Q: The target is a type II secretion system protein GspE N-terminal domain-containing protein from unclassified Candidatus Omnitrophota.

Target sequence: MVTANNSTSAERPRLGEILIQRKLLSTEQLDKALKIQKEKDELLGQILLGLKFVEERDIVVALILQCGIPYISITKYTIDPKIVQLVPEALAKKFHLIPIDRIAEILNVVMVDPFDEKTRKELERATKCKIMPFIATLTEIDTAIAKWYKKDRK

Starting minibinder: NSERERDFRRLMRRLMRSLRRVQGIFRERLRANGGDIERSIDEVFEFPEMRRFMRLLRRLLNQ

In silico complex, binder last:
């Protein structure tokens, strides 16, 4: 992942995490590929393809998704309390997500895992909005939940 | 050798620039499709920018 995206060497292999989140790769398969990568001068995608754990399209889609879903720095974003109330706190905590804005029938939601269609469907049902995903870290999201949901009482 | 290293770095830079363009298209389609990731992915594959990205990626993966 790092070499495919020219990311810094300190970062985790996001390519592998996306493939796992999309149910195309197991954690055991990723671990095996990472051990092989340490022994070979090859990209993670090359190793996964060679092991036949994934197909070329899977790699391409994961690369698109890695930075194709926009990041939002939640700490720099002011959230309208009325928007927060559209998503029950229990749902926000369960799935590690928080709504940040609404434009017409589209609710912008920051999520740790934007690929879980079950979660998206539950959000659509609960809010009657279409869900536009954004990403942030788990720490940022959980902090925002604690900050913005504490005002759900008068 | 240093010429191969320079060619590899040039290929990587072109690949990353191409990926950023494809990701931009994906984001535009995602907004237009109301957050539908799978539909947006399918639409991105129809763009010529995607064909360029695939060509560059295949060059990298074959080396």
């Amino acid at each position: 992942m790092v070499t495919a995206n020219n990311s810094t060497s300190a970062e985790r292999p996001r390519l592998g995490e996306i493939l796992i989140q999309r149910k195309l790769l197991s954690t055991e398969q990723l671990d095996k590929a990472l051990k092989i990568q340490k022994e070979k001068d090859e990209l993670l995608g090359q190793i996964l393809l060679g092991l036949k754990f994934v197909e070329e399209r899977d790699i391409v889609v994961a690369l698109i998704l890695q930075c194709g879903i926009p990041y939002i720095s939640i700490t720099k974003y002011t959230i309208d309390p009325k928007i927060v109330q559209l998503v029950p706190e229990a749902l926000a905590k369960k799935f590690h997500l928080i709504p940040i804005d609404r434009i017409a029938e589209i609710l912008n939601v920051v999520m740790v895992d934007p690929f879980d269609e079950k979660t998206r469907k539950e959000l659509e049902r609960a809010t009657k909005c279409k869900i536009m995903p954004f990403i942030a870290t788990l720490t940022e999201i959980d902090t925002a939940i604690a900050k913005w949901y504490k005002k759900d009482r008068k | 050798n240093s010429e191969r290293e320079r060619d590899f770095r040039r290929l990587m830079r072109r690949l990353m620039r191409s990926l950023r363009r494809v990701q931009g298209i994906f984001r535009e389609r995602l907004r237009a499709n109301g957050g539908d990731i799978e539909r947006s992915i399918d639409e991105v594959f129809e763009f010529p920018e995607m064909r360029r990205f695939m060509r560059l990626l295949r060059r990298l993966l074959n080396q």

A: All structures and outcomes here are computed predictions, and none has been confirmed by experiment.

Q: With the starting design as the template, what does F26Y+R27K+F45V+L61E do?

A: Binder F26 packs on target I64, L65 and G68, and R27 hydrogen-bonds to the target's C67 backbone. F45 rests on target R57, V60 and V61, and L61 on Q46 and L49. The mutant is predicted to bind far more weakly, with no reliable pose. Shrinking F45 and charging position 61 may both spoil hydrophobic packing.

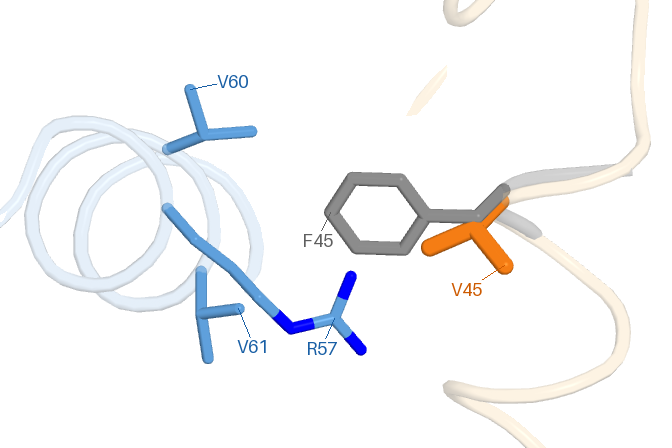
F45V overlaid on the template's pose near target R57, V60 and V61, with the old side chain gray, the new orange and target residues blue. Here and below, any dashes link polar atoms that lie close in one sampled model; only those that persist from model to model count as bonds in the text.

Q: How about M16K+D36L+I41N+L60I?

A: Binder I41 sits against target V61 and L65, L60 meets L43, and D36 grazes R120; M16 has no regular partner. The modelled interaction gets much weaker, and the binder's placement becomes uncertain. A polar asparagine facing two aliphatic side chains is a plausible cause.

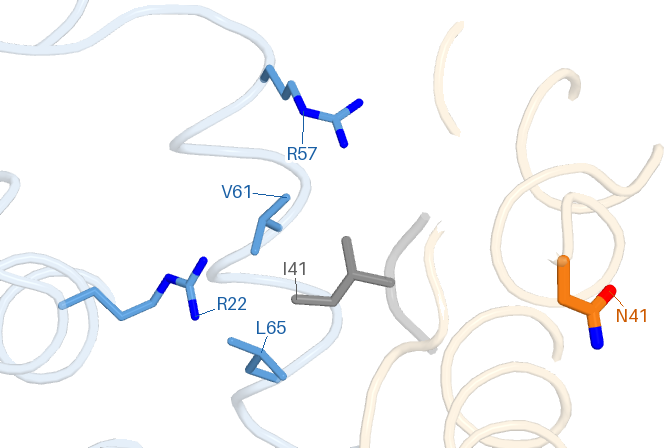
I41N overlaid on the template's pose, with target R22, R57, V61 and L65.

Q: And M16N+F26M+I37V+L60A?

A: Binder F26 covers target I64, L65 and G68, I37 touches F115 and P133, and L60 touches L43, while M16 is free. This is computed to be unfavorable. The pose shifts: M26 keeps only target I64, V37 skims R22 and L65, and A60 loses contact. Binder I41 also leaves target L65. Smaller side chains probably cover this surface less well.

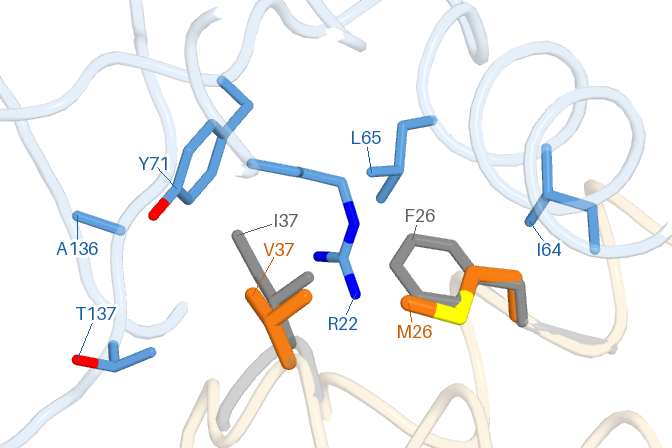
I37V+F26M near target R22, I64 and L65, with the old binder overlaid on the new pose.

Q: What happens with L19Q+I37L?

A: In the template, L19 packs on target L63, and I37 on target F115 and P133. Weaker binding is predicted. Q19 hydrogen-bonds to the target's L63 backbone, and L37 trades target P133 for I69. The new bond may not repay the lost leucine packing, though either change could be responsible.

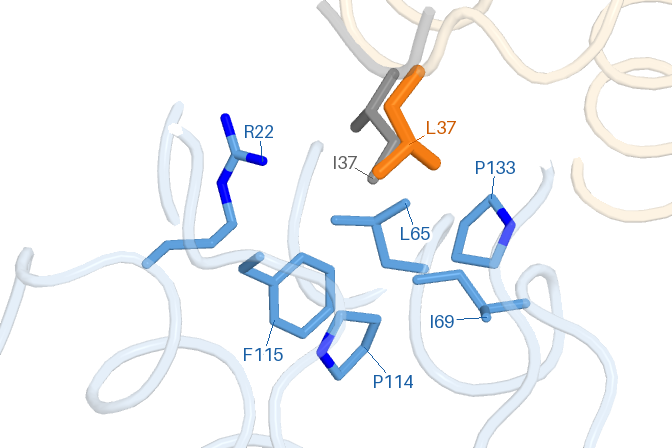
I37L among target I69, F115 and P133.

Q: What about M16V+F26Y+L30Y+E38I?

A: Binder F26 lies on target I64, L65 and G68, L30 on M132 and P133, and E38 forms a salt bridge with R22. M16 makes no lasting contact. The set is predicted to be very harmful, leaving no dependable pose. Isoleucine cannot keep the salt bridge, and the tyrosines may bring hydroxyls into nonpolar surroundings.

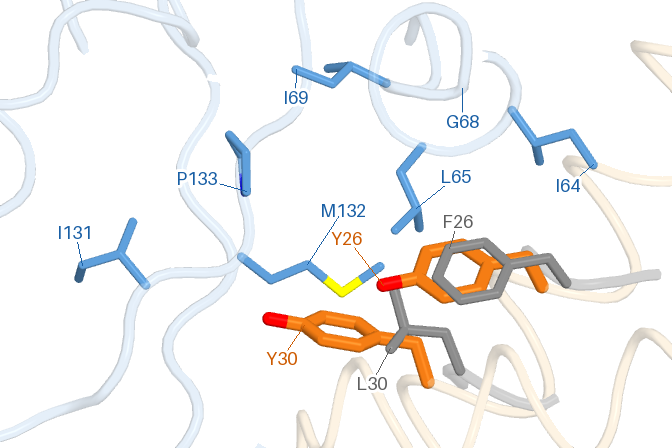
F26Y+L30Y beside target I64, L65, G68, M132 and P133.

Q: How does Q23M+L30K+E38Q+L60I fare?

A: Binder Q23 hydrogen-bonds to the target's L63 backbone and packs on I64 and C67. L30 contacts target M132 and P133, E38 pairs with R22, and L60 contacts L43. Predicted binding is far weaker, and no clear pose emerges. Removing a hydrogen-bonding amide and a paired charge, while placing lysine at a hydrophobic patch, could all contribute.

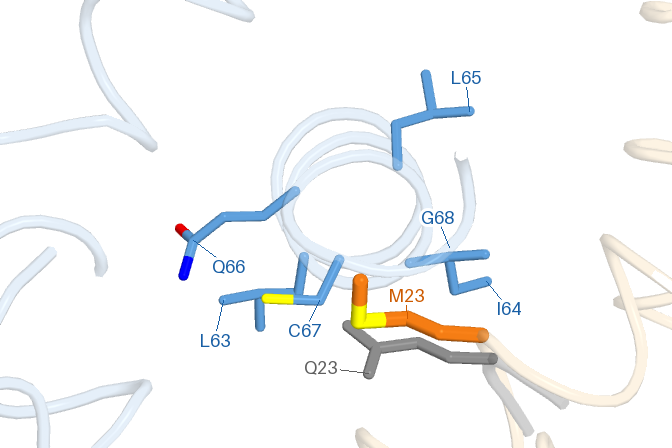
Q23M overlaid on the template's pose, near target L63, I64 and C67.

Q: What comes of F8R+V44T+L57F+L61M?

A: Binder F8 has no steady partner, V44 only brushes target I64, L57 brushes V60, and L61 packs on Q46 and L49. The mutant is predicted to bind more tightly and becomes the template. F57 spreads over target E56, I59, V60 and L63, while R8 hydrogen-bonds to target Q46 and the D41 backbone. M61 keeps the leucine's partners, and T44 sits free. The ring probably fills underused space, but no change can be credited alone.

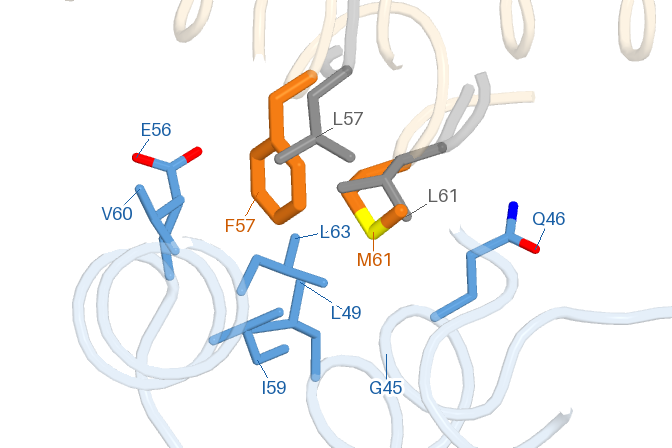
L61M+L57F against target Q46, L49, E56, I59, V60 and L63.

Q: What does M16I+E38L+F57E+R58K do?

A: Binder M16 now touches target M1. E38 pairs with target R22 but lies near the like-charged E117, F57 covers E56, I59, V60 and L63, and R58 forms a salt bridge with E56. The result is computed to be strongly unfavorable, without a trustworthy pose. Glutamate at 57 would replace broad packing with a negative charge beside target E56, a likely penalty.

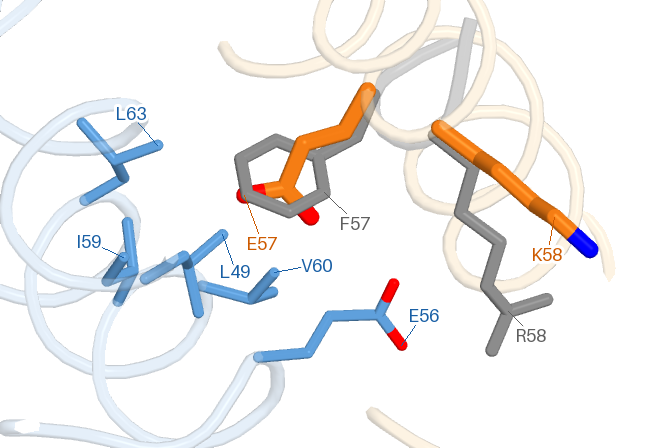
F57E+R58K overlaid on the template's pose, with target E56, I59, V60 and L63.

Q: And R8K+D36P+M50S+M61A?

A: Binder R8 hydrogen-bonds to target D41 and Q46, and D36 pairs with R120. M50 rests on target I64, and M61 on Q46 and L49. The modelled interaction weakens sharply, and the pose is unresolved. Serine and alanine are probably too short to replace the methionines, and proline cannot form the salt bridge.

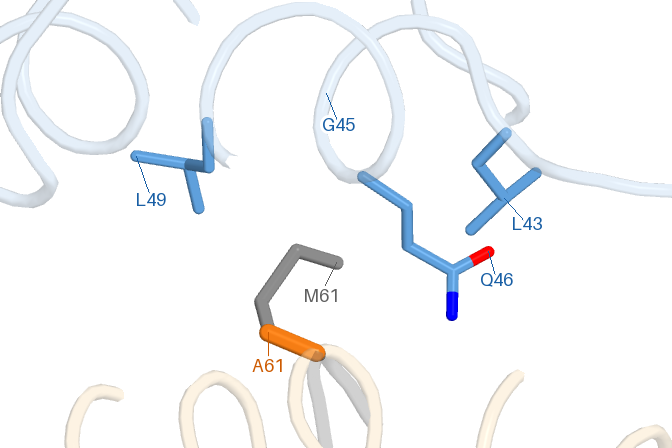
M61A overlaid on the template's pose, near target Q46 and L49.

Q: What about L15V+I37T?

A: Binder L15 makes no steady contact, and I37 packs on target P133. The pair is predicted to be helpful, so both changes enter the template. V15 stays free, T37 lightly touches target L65, P114 and E117, and binder M50 regains target V60. Threonine may suit this partly polar edge, though the contacts do not really explain the gain.

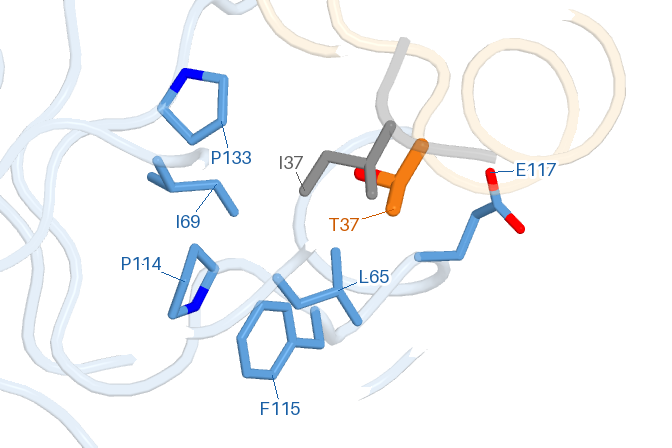
I37T near target L65, P114, E117 and P133.

Q: How about R27H+F53K+R58H+M61L?

A: Binder R27 bonds to the target's C67 backbone and touches G68. F53 lies on target V60, R58 pairs with E56, and M61 meets Q46 and L49. Much weaker binding is predicted, with no convincing pose. The histidines lack arginine's reach and reliable charge, and lysine likely suits target V60 poorly.

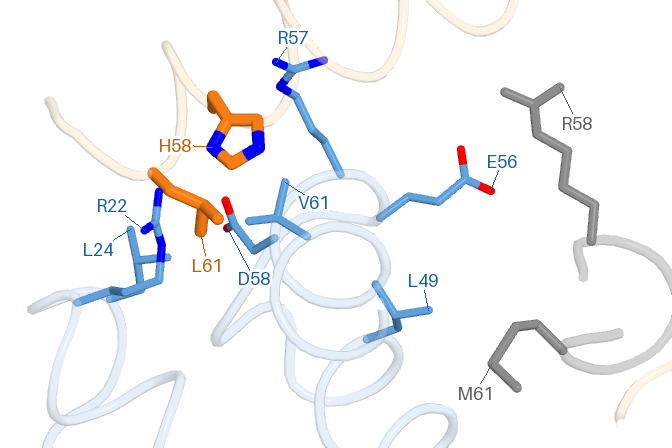
M61L+R58H overlaid on the template's pose, with target L49, E56 and R57.

Q: What happens with L19V+R27M?

A: Binder L19 rests on target L63, while R27 reaches the C67 backbone and G68. The modelled interaction gets weaker. V19 loses contact, and M27 keeps target G68 without the hydrogen bond. Those losses seem to outweigh new backbone bonds from binder G34 and G35 to target I131.

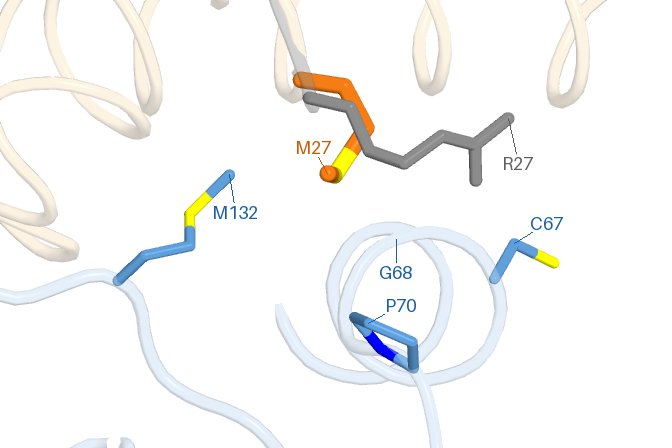
R27M beside target C67 and G68.

Q: And Q23Y+L30F+I41F+F53L?

A: Binder Q23 bonds to the target's L63 backbone and touches I64 and C67. L30 covers target M132 and P133, I41 covers V61 and L65, and F53 covers V60. These changes are predicted to be harmful. The pose moves, with Y23 on target I64, G68 and P70, and F30 on M132 alone. F41 and L53 both add target I64, but binder F26 loses its packing. The three new rings may crowd it out.

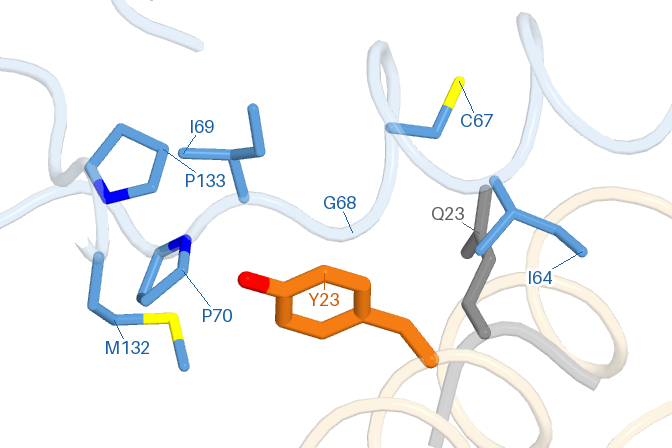
Q23Y among target I64, C67, G68 and P70.

Q: What does L19F+V22D+R31F+G35V do?

A: Binder L19 packs on target L63, V22 on I64 and R31 on M132, while the loop residue G35 skims R120, I131 and P133. The mutant is computed to be highly unfavorable and has no settled pose. Aspartate against target I64 could be costly, and valine may strain a loop built around glycine.

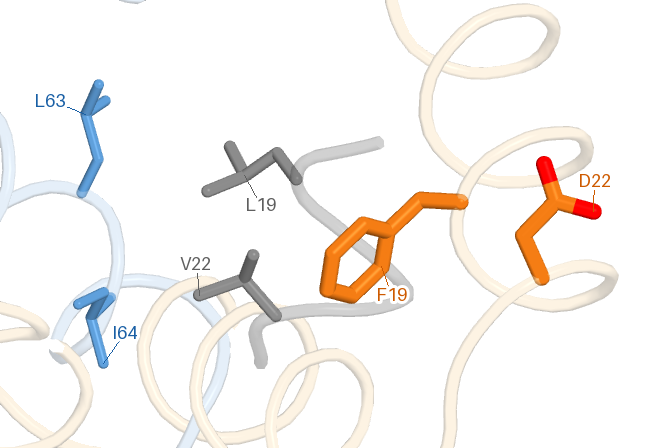
L19F+V22D overlaid on the template's pose, against target L63 and I64.

Q: How does E5A+R52E fare?

A: Neither binder E5 nor R52 makes steady contact with the target. The pair is predicted to be harmless, with binding about the same, and the template is kept. The replacements also stay clear of the target, which probably explains the tolerance.

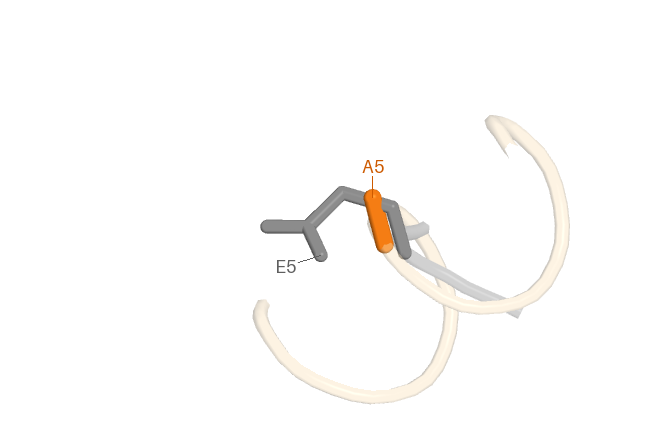
E5A with the old binder overlaid on the new pose and no target residue close enough to draw.

Q: What about I41E+F53V?

A: Binder I41 packs on target V61 and L65, and F53 on target V60. Predicted binding is far weaker, and the binder cannot be placed with confidence. Glutamate would face nonpolar side chains, as asparagine would at this position, and valine may fall short of target V60.

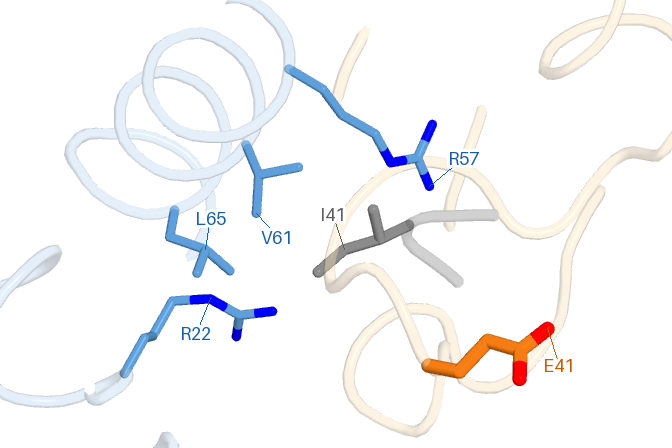
I41E overlaid on the template's pose, with target R22, R57, V61 and L65.

Q: Which design is best overall?

A: The template carrying F8R+L15V+I37T+V44T+L57F+L61M, which is predicted to bind much more tightly than the start, with a confidently modelled interface.

Final sequence: NSERERDRRRLMRRVMRSLRRVQGIFRERLRANGGDTERSIDETFEFPEMRRFMRLFRRLMNQ

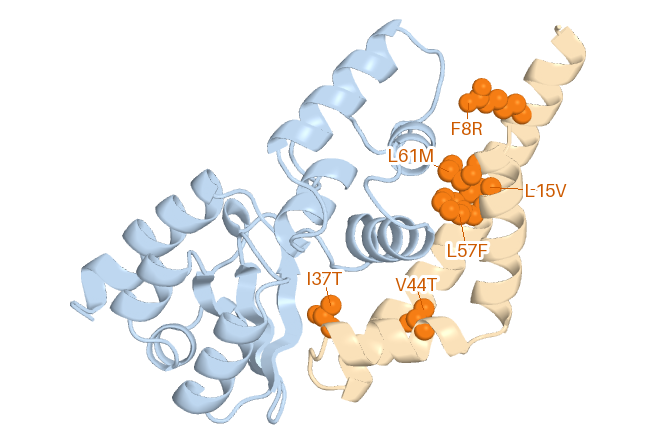
The final complex, with the target pale blue, the binder pale orange and side chains that differ from the start as orange spheres.

Q: What does this target want from a binder?

A: The predictions favor hydrophobic coverage of the target helix bearing V60, V61, L63, I64 and L65. Binder L19, V22, I41, M50 and M54 supply aliphatic packing there, and F26, F45, F53 and F57 supply rings. On the flanks, binder L30 covers target M132 and P133, while L60 and M61 meet target L43, Q46 and L49.

They also favor keeping polar anchors: binder Q23 and R27 bonding to the target backbone, and binder E38, D42 and R58 pairing with target R22, R57 and E56, respectively. Binder positions 5 and 52 appear tolerant, and 37 accepts threonine.

Since every change comes with others, single-position preferences remain inferences. The patterns to avoid are polar or charged side chains on the hydrophobic face, shortened packing residues, lost anchors, and several new rings where packing is already close.